# Tuning a nanobody against a Dabb family protein

The target was a Dabb family protein from Bacillota, possibly one domain of a longer chain, and the binder was a 125-residue nanobody. Every statement about binding here rests on a computed assessment of a modelled interface, and no structure or outcome was measured.

Target sequence: MKIESEVTMTHIVFFKLKESTPENQDQLAAILNKMQGKIDLVHEMEVGKDFLHSDRSFDVALIVRLDKENLDAYQNNALHCACKKEFAPLVDYSKTVDFE

Starting nanobody: QVQLVESGGGSVQAGGSLRLSCAASGNTDAIFVMGWFRQGPGKEREGVASIDTVNGRTYYTDSVKGRFTISQDNAKNTIYLQMNSLKPEDTAMYFCAGSQGLNYRIVSENDYKYWGRGTQVTVSS

Predicted complex (target, then binder):
């Protein structure tokens, strides 16, 4: 068993808002950024607001890098769940990609 | 861990009603959508209804719209499925499921991580 040998993954979430307005994009981004630097499991976090607004566009992206073995712990993290409860009313749906 | 326990199944004549319950226990903080699936004899399991546990938004498959109502009691970590105007084709094992995602309008098995053991509903002619 090796503690120092971890597989790093990238977890990306694309959010579609119920109402795709700049104000709601700012609000979702602000809530997501409450997690920035606050979850020890997370190596890197980036929040981006879409500017293109095409038929294929989502409204906000969250990019998280962490060790693959910690994905379940991240999903169950108390701050992550609290933020998710706070922004859930803004979100229509989301899609994810997870890769190494 | 999360445990989902269904109850309320049984036998009823066509046109009758049943109410299913699903109690969630354990570490439920990461569950944001709950739903009902069913599997009839010789059929694949299919989504029936779902609910966003935070804001109460609901979704129904076309075959049950107007007849079934999903609801919740967050104080008890419980969801319900009120099934009215039951038909023989509603006969199935009904499963409660929980999702960590926010997509309440998608009732796909792959979106749901937690599953109950099911409760049988039988509707006779």
């Amino acid at each position: 068993m090796k503690i120092e040998s971890e597989v790093t993954m990238t977890h990306i979430v694309f959010f579609k808002l119920k109402e795709s307005t700049p104000e709601n994009q700012d609000q979702l981004a602000a809530i997501l950024n409450k997690m920035q630097g606050k979850i020890d499991l997370v190596h890197e976090m980036e929040v981006g607001k879409d500017f293109l607004h095409s038929d294929r566009s989502f409204d906000v992206a969250l990019i998280v890098r962490l060790d693959k073995e910690n994905l379940d712990a991240y999903q169950n993290n108390a701050l992550h769940c609290a933020c998710k409860k706070e922004f859930a009313p803004l979100v229509d749906y989301s899609k994810t990609v997870d890769f190494e | 861990q999360v445990q989902l326990v269904e109850s309320g199944g049984g036998s009823v004549q066509a046109g009758g009603s049943l109410r299913l319950s699903c109690a969630a226990s354990g570490n439920t903080d990461a569950i944001f959508v709950m739903g009902w699936f069913r599997q009839g004899p010789g059929k694949e399991r299919e989504g029936v209804a779902s609910i966003d546990t935070v804001n109460g938004r609901t979704y129904y498959t076309d075959s049950v719209k107007g007849r079934f109502t999903i609801s919740q009691d967050n104080a008890k970590n419980t969801i319900y499925l009120q099934m009215n105007s039951l038909k023989p084709e509603d006969t199935a094992m009904y499963f409660c499921a929980g999702s960590q995602g926010l997509n309440y309008r998608i009732v796909s098995e792959n979106d749901y991580k937690y599953w109950g053991r099911g409760t049988q509903v039988t509707v006779s002619s």

Residues are numbered sequentially along each chain, without an antibody numbering scheme.

The starting nanobody met the target with all its CDR loops. In CDR1, D29 formed a salt bridge with target K85, A30 rested on target N76, and F32 lay against the helical target residues C81, K84 and K85. In CDR2, V54 covered target A88 and P89, while R57 sat near the like charge of target K18.

In CDR3, Q100 made a backbone hydrogen bond to target K84, and L102 nestled among target K84, F87, A88 and V91. N103 reached a target strand, leaning on Y93 and hydrogen bonding to the backbone of S94. R105 and K113 formed salt bridges with target D92 and D72, respectively.

Each mutant carried one replacement in the nanobody and was compared with the reference, meaning the best design up to that point.

## 1. Y104F

Y104F, in CDR3, left predicted binding about the same, so the starting design remained the reference. The tyrosine had only grazed target D92, and phenylalanine made no lasting contact, suggesting that the hydroxyl contributed little. Elsewhere, nanobody N27 gained a hydrogen bond to target N76 and D29 settled against target K85, without a net benefit.

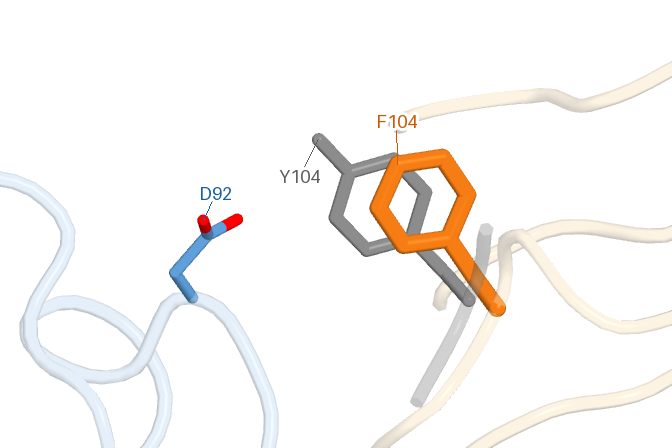
Y104F beside target D92, with the old side chain in gray, the new one in orange and target residues in blue. Here and below, any dashes link polar atoms that lie close in one sampled model; the discussion ignores those that don't recur across predictions.

## 2. Q100Y

The CDR3 mutant Q100Y was predicted to bind better and became the reference. Tyrosine kept the backbone hydrogen bond to target K84, while also packing against target Q75 and hydrogen bonding to N76. A broad ring with a polar tip plausibly suits this patch of helix, where amide side chains offer both surface and hydrogen bond partners.

The N27 and D29 contacts seen with Y104F appeared again. Nanobody R57 also gained a hydrogen bond to the backbone of target D92, while L102 lost touch with target A88.

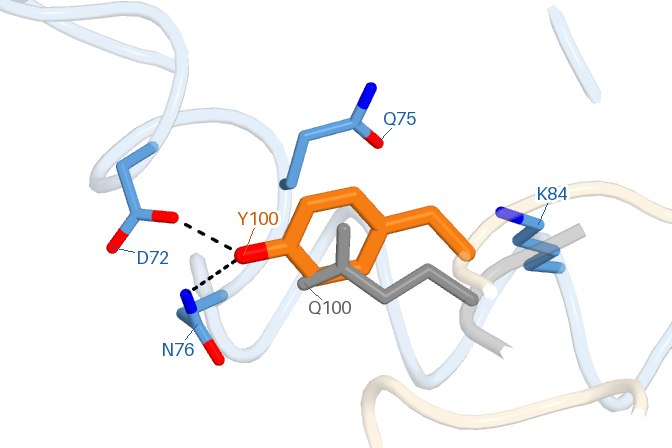
Q100Y with target D72, Q75, N76 and K84.

## 3. L102I

L102I was expected to hurt binding. Leucine at this CDR3 position had touched target K84, F87 and V91, but isoleucine missed K84. It branches closer to the backbone, which may fit this hollow less well. Nanobody F32 gained contact with target C81, but V54 left target A88, and R57 lost its salt bridge and hydrogen bond to target D92.

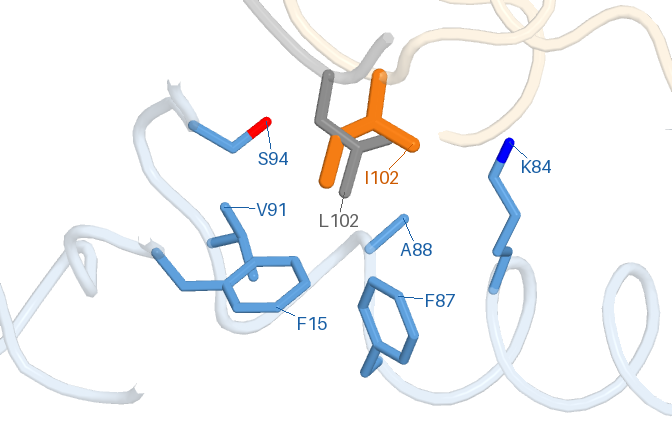
L102I among target F15, K84, F87, A88, V91 and S94.

## 4. N27R

With N27R in CDR1, the nanobody was predicted to bind worse. Asparagine had hydrogen bonded to target N76, and arginine bonded to that residue's backbone instead. Nanobody D29 lost its packing and salt bridge with target K85, and L102 came away from target K84. A long, positive side chain may be awkward near this lysine-bearing helix.

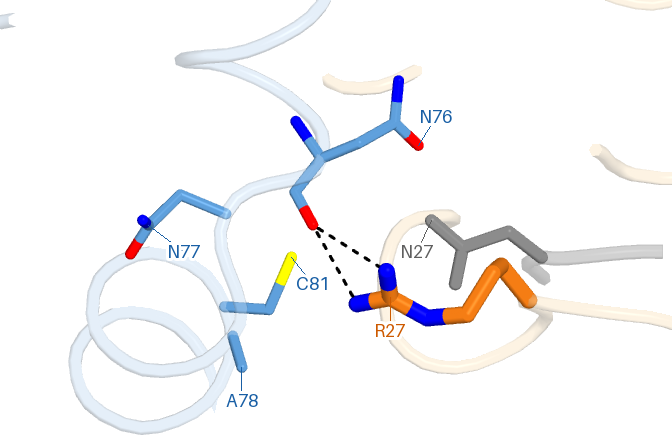
N27R near target N76, N77, A78 and C81.

## 5. N55Y

The CDR2 replacement N55Y was expected to hurt. Asparagine had hydrogen bonded to target K18 and the backbone of A88, and tyrosine traded those bonds for packing on A88 and P89. Nanobody L102 regained target A88, but V54 lost it, and R57 gave up its bonds to target D92. The large ring may have crowded its neighbours in the loop.

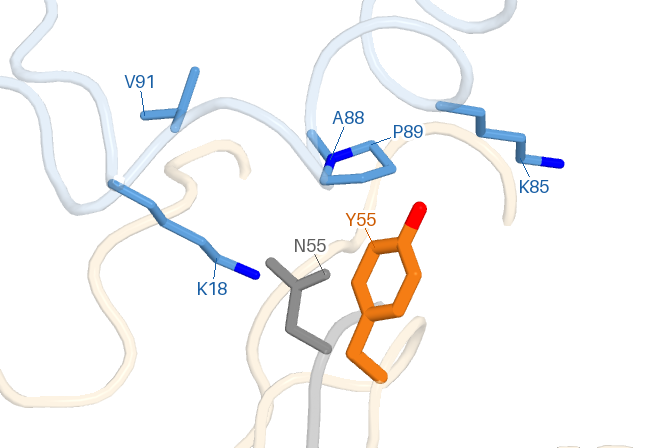
N55Y with target K18, K85, A88, P89 and V91.

## 6. L102Y

L102Y was predicted to bind worse than the reference. Like leucine, tyrosine lay against target K84 and F87, but it touched A88 in place of V91. Together with the isoleucine result, this suggests that the largely nonpolar hollow is particular about shape, and that leucine spans K84 to V91 better than either alternative.

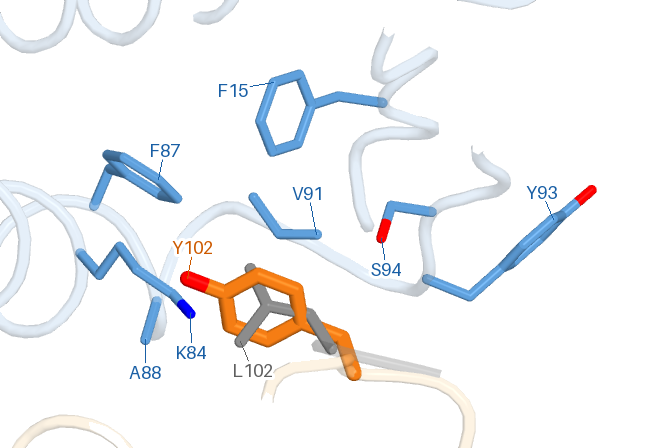
L102Y amid target F15, K84, F87, A88, V91, Y93 and S94.

## 7. Y114D

Y114D, at the end of CDR3, was predicted to bind far worse. Tyrosine had merely brushed target N76, and aspartate found no stable partner, so direct contacts hardly explain the size of the drop. In CDR1, N27 lost its bond to target N76 and D29 its packing on target K85. The ring may support the nanobody's own loops, a job a small charged group would do poorly.

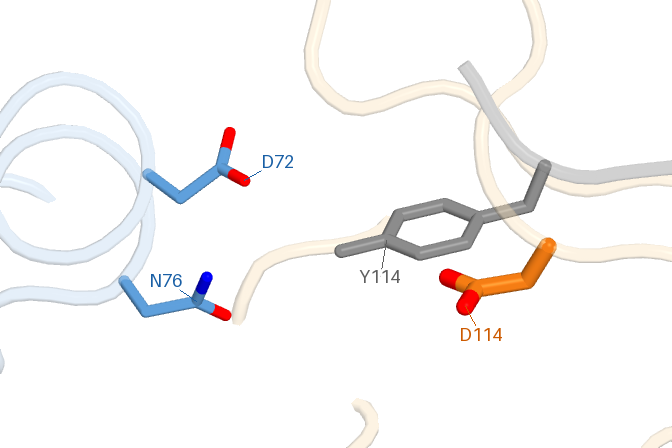
Y114D near target D72 and N76.

## 8. F32Y

Adding a hydroxyl in CDR1 with F32Y was expected to hurt binding. Tyrosine kept phenylalanine's packing on target K84 and K85, reached A88, and hydrogen bonded to the backbone of C81 and K85. However, nanobody D29 lost both its packing and its salt bridge with target K85. The new bonds may not have repaid the cost of pulling a polar group out of water and fitting it against the helix.

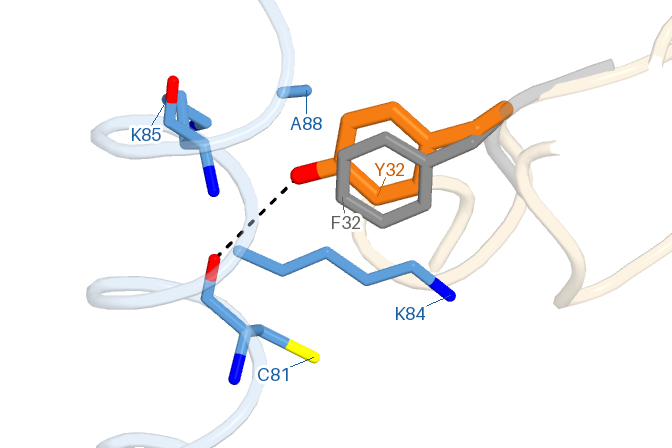
F32Y against target C81, K84, K85 and A88.

## 9. R57Y

The CDR2 mutant R57Y was predicted to bind worse. In the reference, arginine had lain against target D92, formed a salt bridge with it, and hydrogen bonded to the backbone of V91 and D92. Tyrosine packed on and hydrogen bonded to target K18 instead, apparently a poor exchange for arginine's reach and charge. Nanobody F32 also gained target C81, while L102 lost target K84.

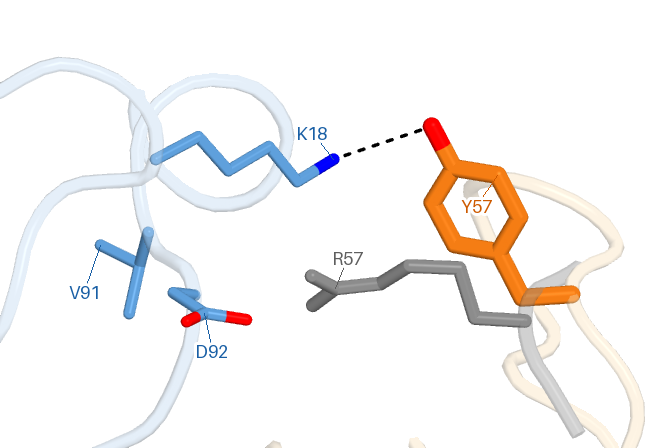
R57Y with target K18, V91 and D92.

## 10. Y114V

Y114V was also expected to hurt. Valine made no persistent contact where tyrosine had skimmed target N76. Nanobody D29 picked up target C81, but the hydrogen bond from N27 to target N76 and the salt bridge from K113 to target D72 disappeared. Being nonpolar was seemingly not enough here, which fits a supporting role for the ring.

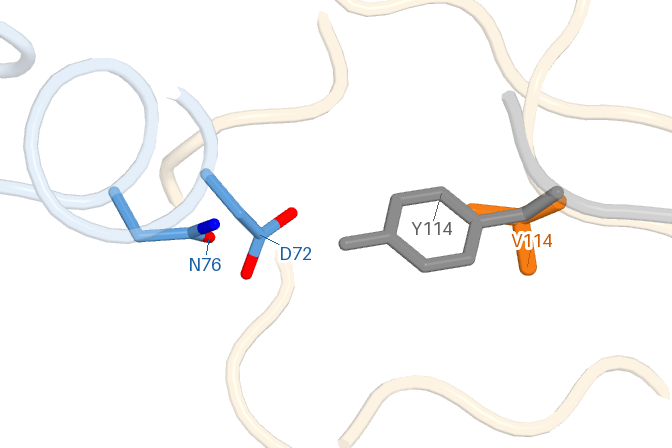
Y114V near target D72 and N76.

## 11. F32N

For F32N, the prediction was far worse binding. The mutant could not be placed on the target with confidence, so its contacts are unknown. Phenylalanine had covered target K84 and K85, and a small polar amide probably cannot stand in for a ring lying across the hydrocarbon stems of lysines.

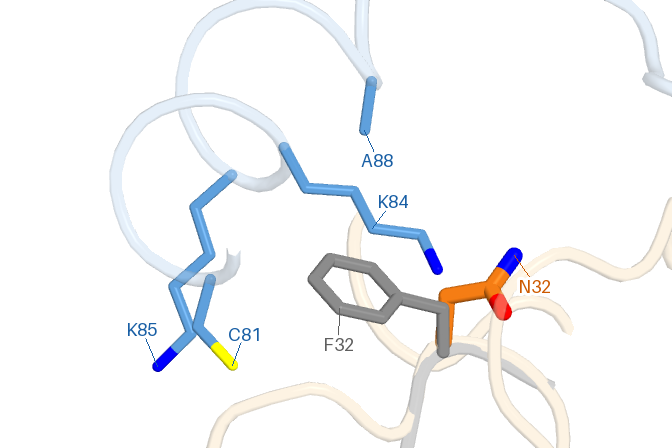
F32N laid onto the earlier design's pose, with target C81, K84, K85 and A88.

## 12. Y100D

Y100D was predicted to bind worse. Aspartate preserved the backbone hydrogen bond to target K84 but gave up tyrosine's contacts with Q75 and N76. Nanobody N27 and A30 lost their hold on target N76 too. The side chain was probably too short for this patch, and its charge may have been unwelcome near target D72.

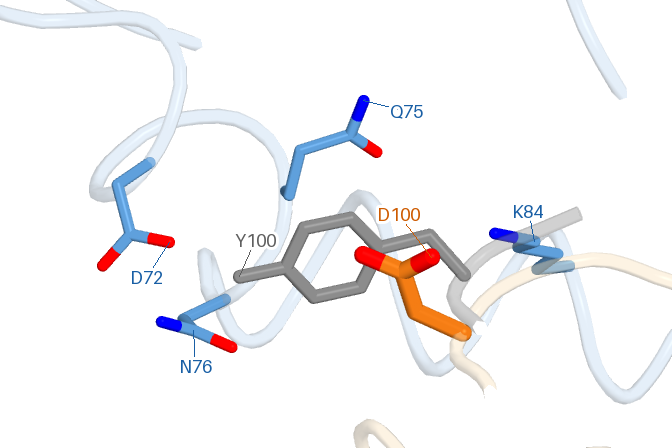
Y100D with target D72, Q75, N76 and K84.

## 13. F32L

The milder replacement F32L was still expected to hurt. Leucine touched target K84 and K85, just as phenylalanine had. Nanobody A30 gained a backbone hydrogen bond to target K84, while L102 lost its packing there. These contacts do not clearly explain the result, though a flat ring may cover the lysines more fully.

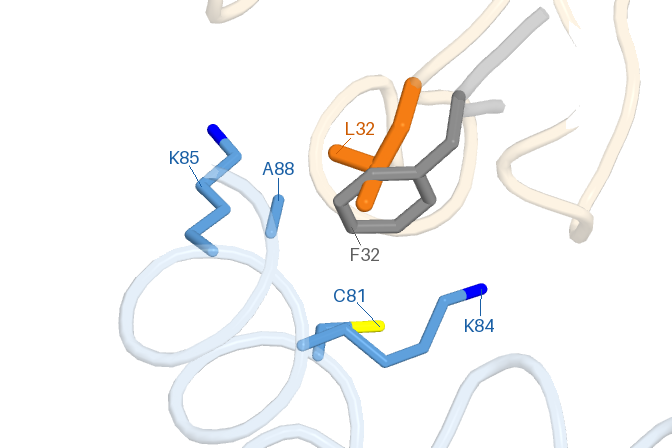
F32L against target C81, K84, K85 and A88.

## 14. Y100M

The Y100M mutant was predicted to bind worse. Methionine retained the packing on target Q75 and the backbone bond to K84, but not the hydrogen bond to N76. Nanobody R57 also lost its bond to the backbone of target D92. Nonpolar contact alone seemed to supply only part of what tyrosine offered.

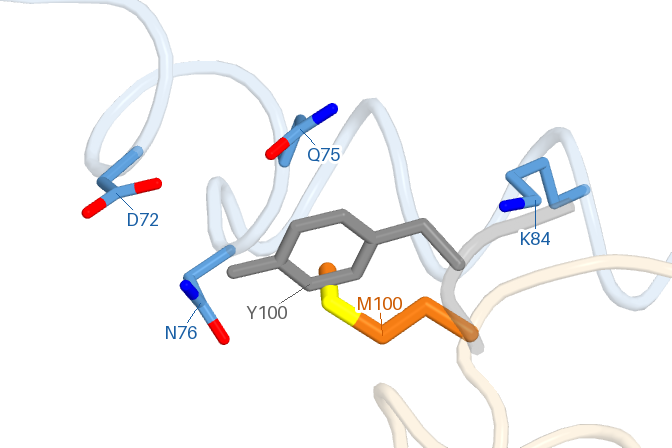
Y100M with target D72, Q75, N76 and K84.

## 15. Y100L

With Y100L, binding was predicted to be far worse. Like methionine, leucine kept target Q75 and K84 and lost the bond to N76, and R57 again let go of the target D92 backbone. Nanobody D29 also stopped packing on target K85. Leucine's branched shape may fit less readily than flexible methionine, but the contacts do not settle why the drop was so large.

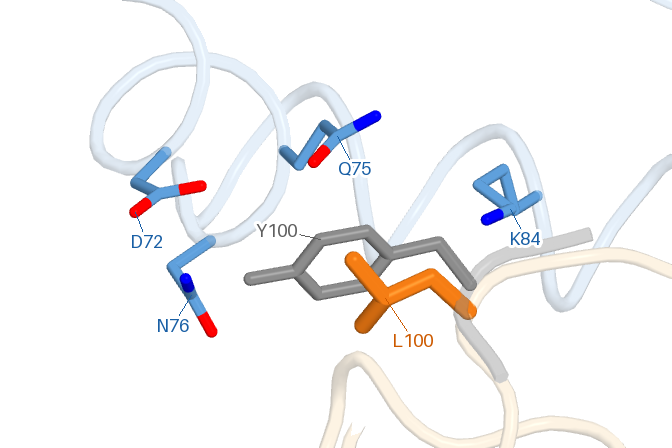
Y100L with target D72, Q75, N76 and K84.

## 16. N55V

N55V was expected to help and became the new reference, carrying Y100 forward. Valine gave up asparagine's hydrogen bonds to target K18 and the A88 backbone and rested on P89. Nanobody F32 gained target C81, while D29 lost its packing on target K85 and R57 its bonds to target D92.

N55Y had also reached P89 and cost R57 those bonds, so neither change alone explains the outcome. Size may be the difference, since compact valine could cover the proline without crowding the loop.

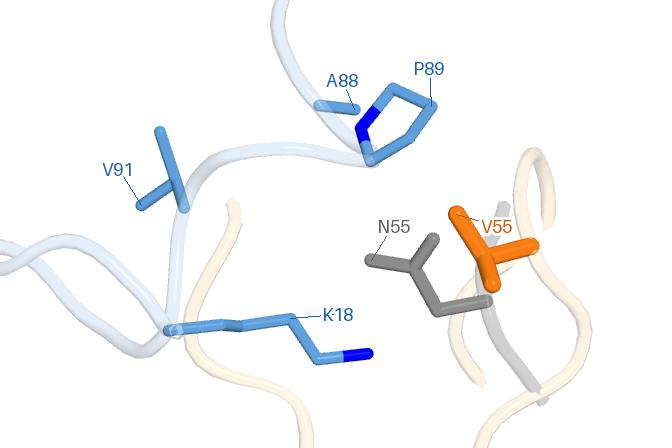
N55V with target K18, A88, P89 and V91.

## 17. Y114F

Added to Q100Y/N55V, Y114F was predicted to bind better and took over as the reference. Phenylalanine had no sustained target contact in place of tyrosine's light touch on N76, and nanobody D29 lost its salt bridge with target K85. The contacts therefore do not explain the gain. Given the aspartate and valine results, the ring may matter for loop support while the hydroxyl is dispensable.

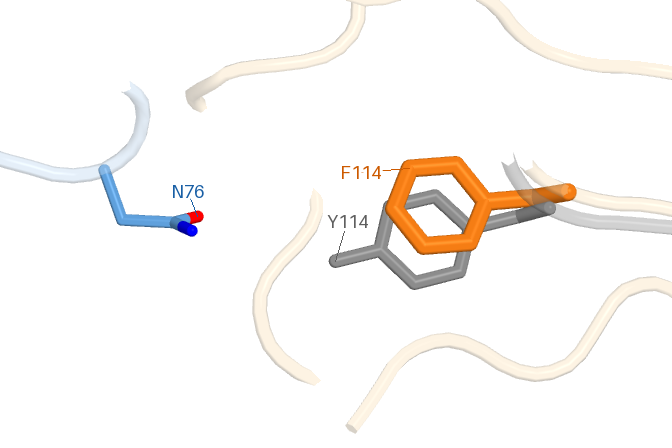
Y114F near target N76.

## The resulting design

The best design overall was N55V/Q100Y/Y114F. It was predicted to bind far better than the start, with moderate confidence in the modelled interface.

Final nanobody: QVQLVESGGGSVQAGGSLRLSCAASGNTDAIFVMGWFRQGPGKEREGVASIDTVVGRTYYTDSVKGRFTISQDNAKNTIYLQMNSLKPEDTAMYFCAGSYGLNYRIVSENDYKFWGRGTQVTVSS

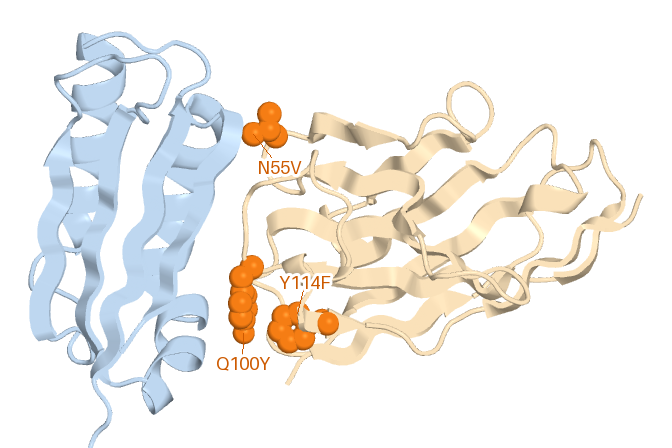
The whole final complex, with the target in pale blue, the nanobody in pale orange and side chains that differ from the start as orange spheres.

## What this target wants

The predictions favored close coverage of the target's helical surface. Nanobody position 100 did best with tyrosine, which in the final model packed on target Q75 and hydrogen bonded to D72 and N76, with its backbone bonded to K84. Position 32 preferred phenylalanine across target C81, K84 and K85, and position 102 preferred leucine against target K84, F87 and A88.

Around that core, the models favored a compact nonpolar residue at 55, with V54 and V55 together covering target K85, A88 and P89. They kept asparagine at 27 for target N76 and arginine at 57, which bonded to the target V91 backbone despite the nearby charge of K18. Position 114 did best with phenylalanine, even without lasting target contact. A30 on target N76 and N103 on target Y93 and S94 completed the interface, though neither was varied.

The predictions argued against removing the rings at 32, 100 or 114, adding a hydroxyl at 32, reshaping leucine 102, or placing tyrosine at 55 or 57 or arginine at 27. Extra polar contacts were no guarantee of progress: the starting salt bridges were absent from the final model, and side-chain fit appeared to matter more.